# A helical minibinder against a MazG-like protein

The target is an NTP pyrophosphohydrolase MazG-like domain-containing protein, and the sequence here may cover just one domain.

Target sequence: MNISMSLNYYKSETEKVCKSKGWDKVNVDTVWLLLTEEVGELASAIRQYKKKFKKMNLKKDRGTDVMMEMGDVFSYLFQLAHMLNVDLDKMWSEHKEKIKTKKYNVG

Starting minibinder, 83 residues: NLTRAESIAYEQRLAPLLAAAIARMAELQARLFALDEQAEREGGAPPALQRQIDDTEDELARTKAKIKRTKTLLVPNTIERNS

Here is the predicted structure of the unmutated complex.
């Protein structure tokens, strides 16, 4: 048996952490800016991952793991989803249906 | 400890600085992407290309440090009030 947690569950857990640290008092625009910064950090982590895999030297890379930066990105997305009242489980269901009905141009 | 009005004003003053630094970071990462692609296509980085990569990485590191400092100033303004 495999019990998976829903996307709304992780949104709720992120809200609890934000509240306990006072981060929920920052406005939406600032949270959006912080999300964009973390996407940049993820880009740096991906670059480092590629260099380590190919054994190339990455000067002055601070060594942030792809997994950890991905977690930061999800945390900001969950925070935004909470602040904007987005139902992530409904979003996922509708997104899957959109992908299934998408017509590809083969030309 | 800042009042709510002072916290909002502080955030409004710092947000443009943070946005500008984040935009610069994105520019530098796009430049690194292009330089890395050139090095890959050419089977390596000759000294001039390597210097461009190194210089760009150095500026990226400085930009990230500026972002971190600005975030630290911005985030403490949301710390909970009295106990």
């Amino acid at each position: 048996m495999n019990i998976s947690m829903s996307l709304n569950y992780y949104k709720s857990e992120t809200e609890k952490v934000c509240k306990s640290k006072g981060w929920d008092k920052v406005n939406v625009d600032t949270v959006w800016l912080l999300l964009t910064e973390e996407v940049g950090e993820l880009a740096s982590a991906i670059r480092q991952y590629k260099k380590k895999f190919k054994k190339m030297n990455l000067k002055k890379d601070r060594g942030t793991d792809v997994m950890m930066e991905m977690g930061d990105v999800f945390s900001y997305l969950f925070q935004l989803a909470h602040m904007l009242n987005v139902d992530l489980d409904k979003m996922w269901s509708e997104h899957k249906e959109k992908i299934k009905t998408k017509k590809y141009n083969v030309g | 400890n800042l009042t709510r009005a002072e916290s909002i004003a502080y955030e409004q003053r710092l947000a443009p600085l943070l946005a500008a630094a984040i935009a610069r970071m994105a520019e530098l990462q796009a430049r690194l992407f292009a330089l890395d692609e050139q090095a890959e296509r050419e089977g390596g980085a000759p000294p001039a290309l390597q210097r461009q990569i190194d210089d760009t990485e150095d500026e990226l590191a400085r930009t990230k440090a500026k972002i971190k400092r600005t975030k630290t100033l911005l985030v403490p303004n949301t710390i909970e009030r009295n106990s």

The site is mostly helical. It runs from target W23, N27 and T30, past hydrophobic L33 and L34 and acidic E37, E38 and E41, to basic R47, K51 and K54. The binder lays two helices along it.

All structures and changes in binding here come from computation, not measurement. Each candidate is built on, and compared with, the best design so far, called the template.

## The W23 end and the middle of the site

Candidate 1 puts A to S at position 26 and T to E at position 78 into the binder, and predicted affinity rises. Position 26, on helix 1, has no stable target contact before or after. On helix 2, T78 only grazes target K21, G22 and W23, whereas the longer E78 rests against target W23 and L34. Binder E11 loses its hydrogen bond to the target N27 backbone. The added reach may help, but neither substitution is tested alone. Both enter the template.

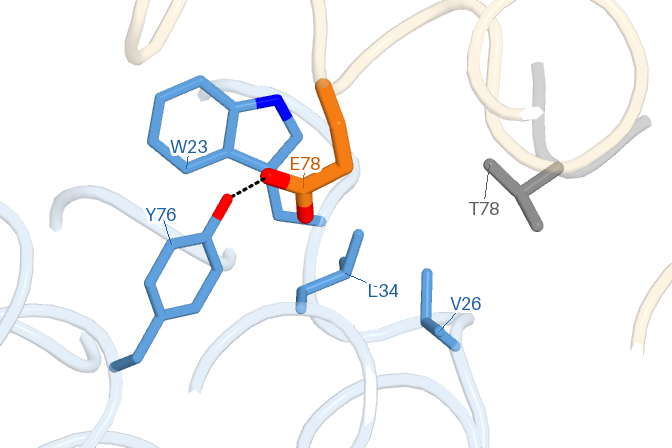
T to E at position 78 with target W23, V26, L34 and Y76, the old binder overlaid on the new pose (old side chain gray, new orange, target residues blue). In every panel, a dashed line is a polar contact in that particular model; some don't hold up in repeat predictions, and the text doesn't count them.

Candidate 2 has Q to N at position 29, which reinforces the modelled interaction. Both amides hydrogen-bond to target S44 and the G40 backbone, but packing shifts from target G40 to A43. Binder F33 also settles against target A43 and R47. A side chain one methylene shorter plausibly lets helix 1 fit these small residues more closely. N29 is carried forward.

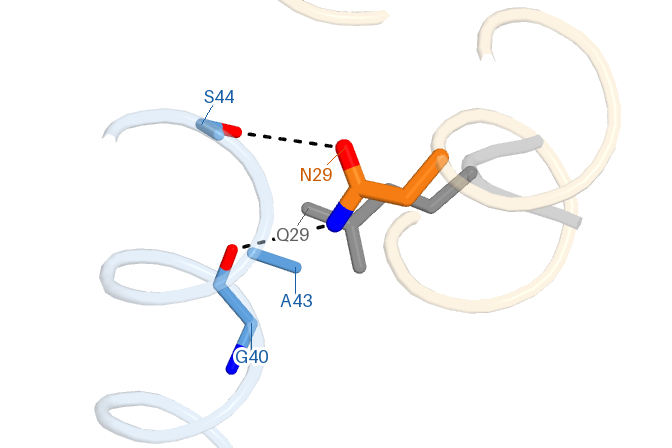
Q to N at position 29 with target G40, A43 and S44.

## Along helix 2

Candidate 3, with K to R at position 68, roughly parallels the template in predicted binding. The charge is conserved, and neither side chain engages the target steadily. The template keeps K68.

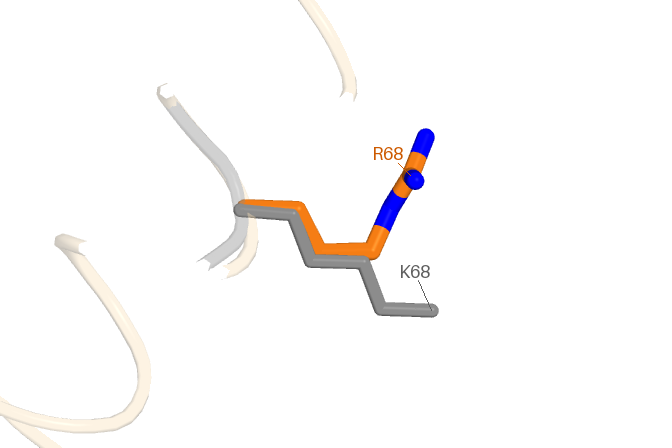
K to R at position 68, with no target residue near enough to show.

For candidate 4, our model suggests that L to Q at position 74 greatly hinders recognition. Leucine only brushes target T30, and glutamine has no lasting contact. The salt bridge from binder E40 to target K54 disappears, although binder K71 and N82 gain contacts with target E37. The leucine may help seat the helix, since its light contact hardly explains so large a loss.

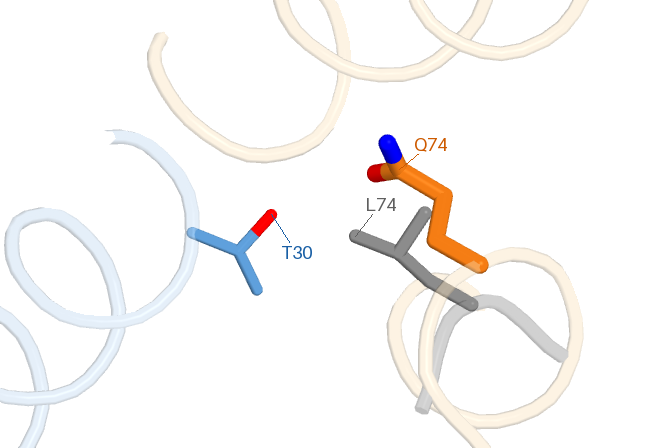
L to Q at position 74 with target T30.

Carrying N to Q at position 77, candidate 5 forms a predicted interaction that about matches the template's. The backbone hydrogen bond to target W23 persists, and glutamine adds packing against target G22, W23 and V26. The extra contact brings no evident benefit, so N77 stays.

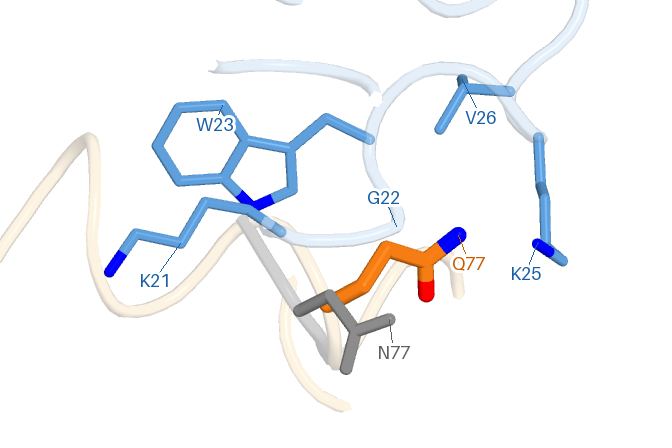
N to Q at position 77 with target K21, G22, W23, K25 and V26.

Candidate 6 introduces N to I at position 82, and computed affinity falls. Asparagine hydrogen-bonds to target Y76, which the isoleucine side chain cannot do. Binder R81 also loses its bond to target S75, suggesting that these neighboring polar contacts support each other.

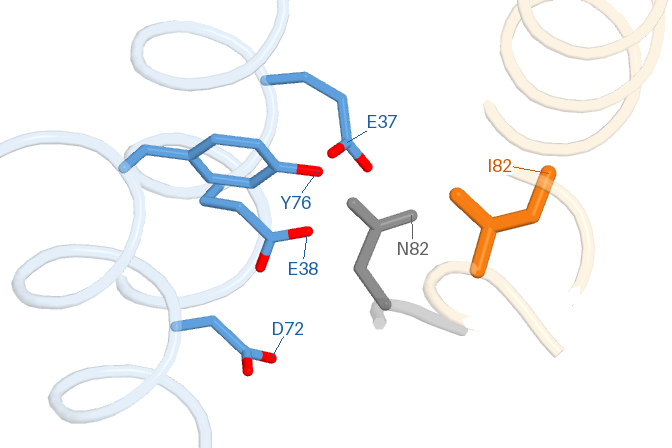
N to I at position 82 with target E37, E38, D72 and Y76.

Due to L to S at position 74, the modelled interaction of candidate 7 is severely undermined. The light touch on target T30 goes, as do contacts from binder V75 to target V26 and from binder E78 to target W23 and Y76. Binder K71 gains packing on target E37. With both a small and a longer polar replacement faring badly, hydrophobic bulk seems to matter here.

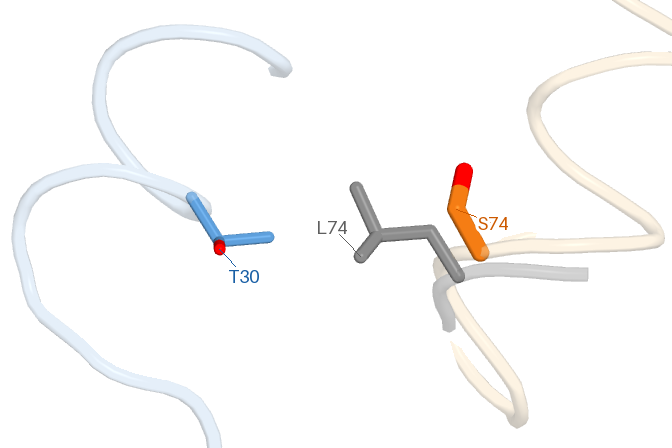
L to S at position 74 with target T30.

Candidate 8, with R to M at position 81, underperforms the template in predicted binding. Arginine lies against target W23 and Y76 and hydrogen-bonds to target S75 and Q79. Methionine, long but lacking the guanidinium group, keeps none of this. Binder V75 and E78 also leave target L34, and binder N77 loses its bond to target W23.

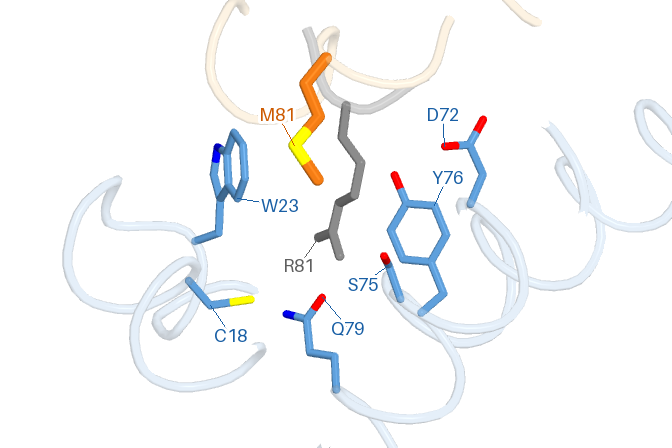
R to M at position 81 with target C18, W23, D72, S75, Y76 and Q79.

In candidate 9, T to K at position 72 is predicted to leave recognition essentially unaffected. Neither residue holds a target contact, which may be why the added charge is tolerated. The template is unchanged.

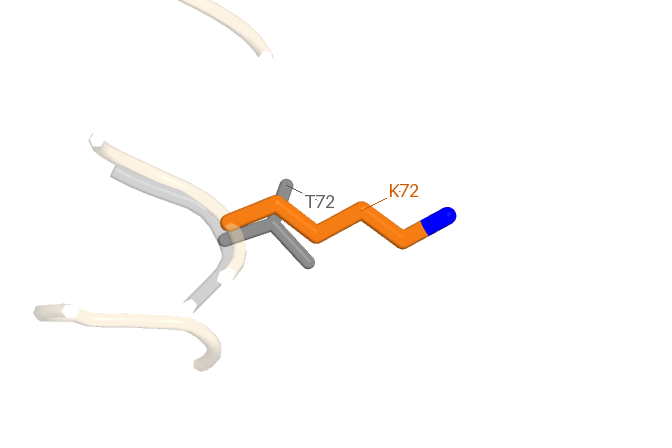
T to K at position 72, with no target residue near enough to show.

## The charged patches and the binder's C-terminal end

Carrying E to K at position 57, candidate 10 forms a far weaker predicted interaction than the template. Glutamate makes salt bridges with target R47 and K51, whereas lysine merely skims R47. The reversal removes both bridges and probably adds repulsion at this basic patch.

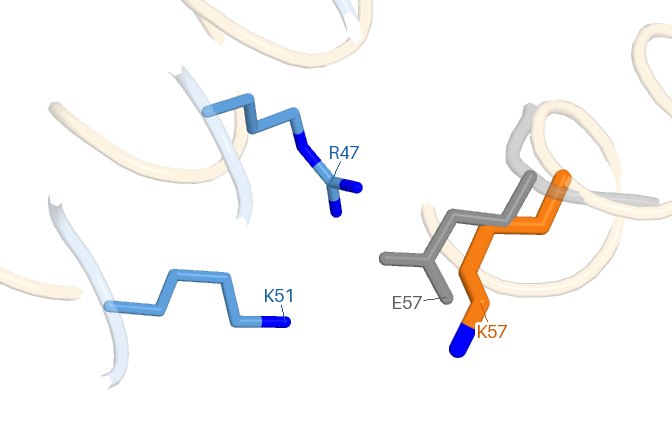
E to K at position 57 with target R47 and K51.

When R to E at position 81 goes into candidate 11, expected affinity drops. Glutamate retains none of arginine's contacts with target W23, S75, Y76 and Q79. Binder N77 and E78 lose contacts with target W23, and binder V75 with target L34. New packing of binder F33 on target I46 apparently does not compensate.

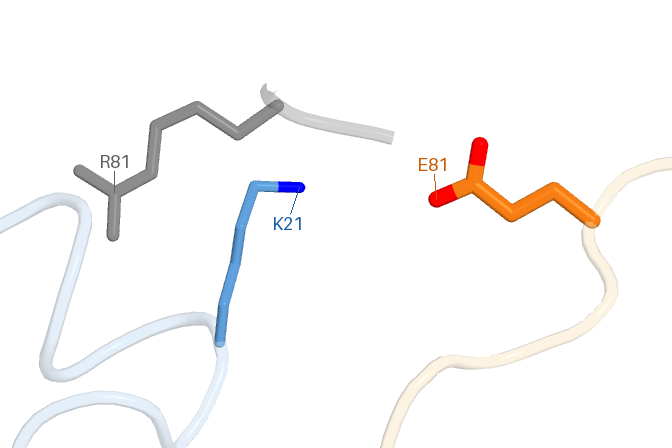
R to E at position 81 with target K21, the old binder overlaid on the new pose.

In candidate 12, I to H at position 53 sharply undermines the computed interaction. Isoleucine scarcely reaches target R47, while histidine hydrogen-bonds to it and leans on target F53. Binder A39 and E11 gain contacts too. However, binder N29 and F33 lose their packing on target A43, and F33 also leaves target R47. The new contacts may come at the cost of helix 1's fit.

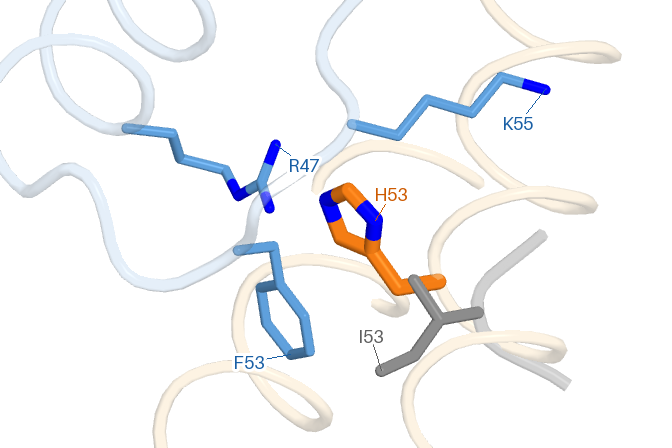
I to H at position 53 with target R47, F53 and K55.

Candidate 13, with L to K at position 18, trails the template in predicted binding. Leucine lightly touches target L33, while lysine packs there and forms a salt bridge with target E37. Meanwhile, binder K71 loses its own bridge to E37 and its contact with target L34, and binder A19 leaves target L33. The new lysine appears to compete for a partner already in use.

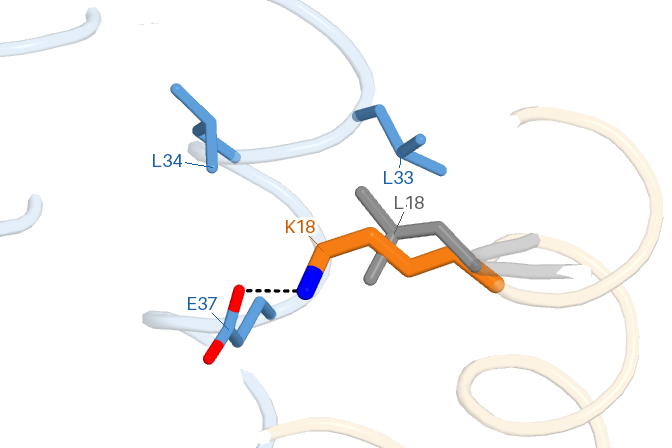
L to K at position 18 with target L33, L34 and E37.

For candidate 14, the model suggests that R to P at position 81 hinders recognition. Arginine's contacts vanish, and proline may distort the helix. Binder F33 gains target I46, but binder A19, E40 and V75 lose contacts with target L33, K54 and L34, respectively.

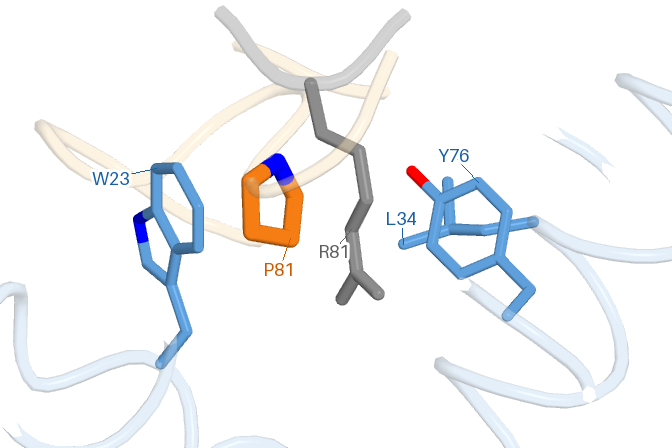
R to P at position 81 with target W23, L34 and Y76, the old binder overlaid on the new pose.

With N to D at position 77, candidate 15 forms a weaker modelled interaction than the template. The backbone hydrogen bond to target W23 survives, so the contacts do not explain the result. Since neutral glutamine is tolerated, the negative charge may be responsible.

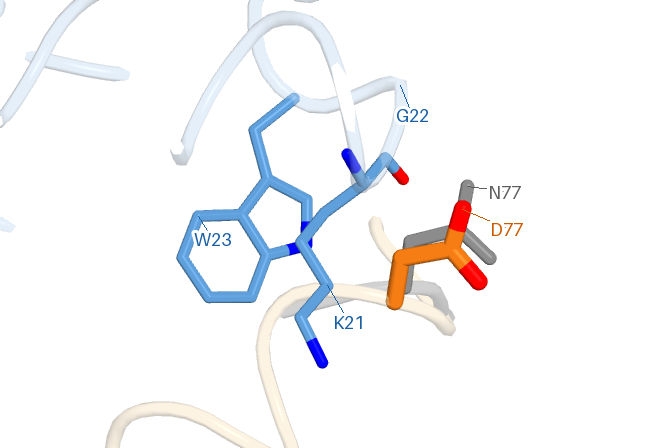
N to D at position 77 with target K21, G22 and W23.

Candidate 16 introduces R to L at position 81, and predicted affinity declines. Leucine finds no stable partner, and neighboring binder residues lose contacts with target W23 and L34. Methionine, glutamate, proline and leucine all fall short, suggesting that this template depends on arginine's combination of reach and hydrogen-bond donors.

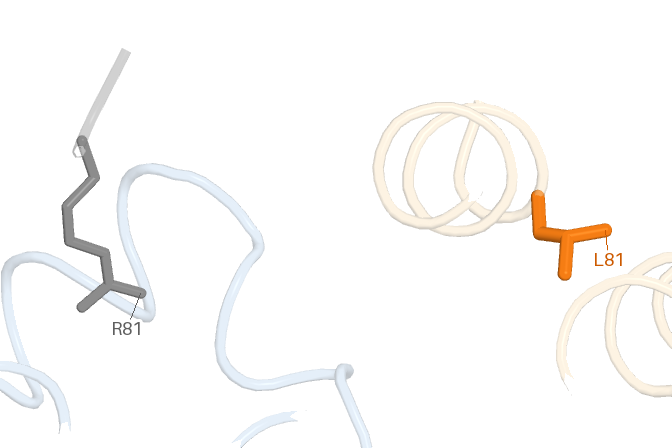
R to L at position 81, the old binder overlaid on the new pose, with no target residue near enough to show.

Due to P to T at position 76, the predicted interaction of candidate 17 is reinforced. Neither residue contacts the target steadily. However, binder L74 now sits against target T30, and binder E78 hydrogen-bonds to the side chain and backbone of target N27. Binder A19 releases target L33, and binder V75 releases target V26 and L34. Removing proline restores a backbone NH and may let helix 2 reseat. T76 is kept.

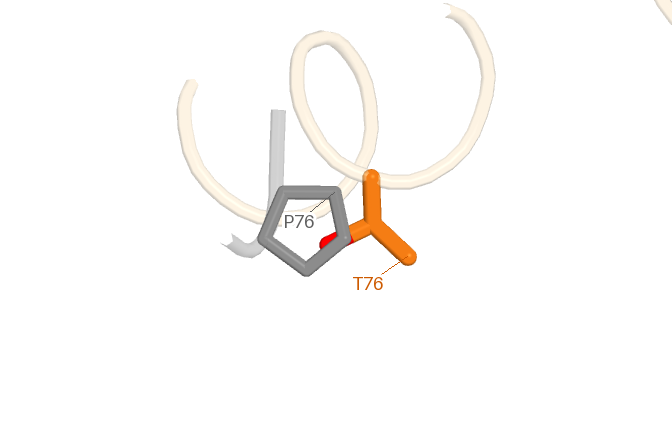
P to T at position 76, with no target residue near enough to show.

## The whole interface

Candidate 17 is the best design, with a confidently modelled interface and far better predicted binding than the start. It carries A to S at position 26, Q to N at position 29, P to T at position 76 and T to E at position 78.

Final sequence: NLTRAESIAYEQRLAPLLAAAIARMSELNARLFALDEQAEREGGAPPALQRQIDDTEDELARTKAKIKRTKTLLVTNEIERNS

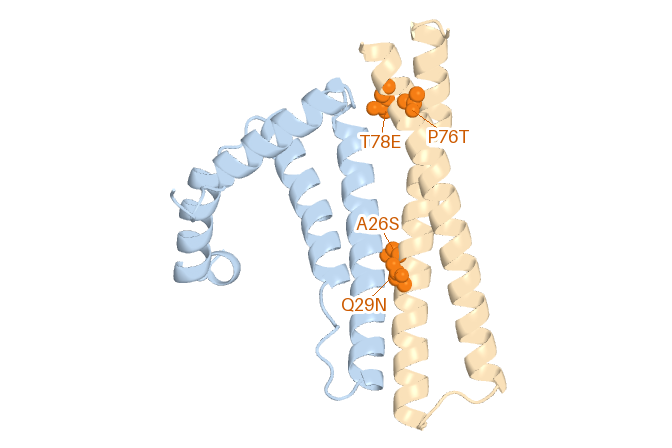
The final complex, with the target pale blue, the binder pale orange and side chains that differ from the start as orange spheres.

The predictions favor a binder that complements the target's charges. Acidic D36, E40 and E57 meet target R47, K51 and K54, while binder K64 and K71 pair with target E41 and E37. Hydrophobic binder L18, I22 and M25 cover the target from L33 to G40, and binder L32 and F33 rest on target R47. A short amide at position 29 suits target G40, A43 and S44.

Toward the binder's C terminus, the predictions favor leucine at 74, threonine over proline at 76, a neutral amide at 77, and hydrogen-bonding side chains at 78 and 82, both of which end up at target N27. Arginine is preferred at 81, although that evidence precedes T76, and R81 has no steady contact in the final complex.

They disfavor positive charge at 57, polar residues at 74, aspartate at 77 and isoleucine at 82. They also disfavor lysine at 18 and histidine at 53, where new contacts come with the loss of established ones.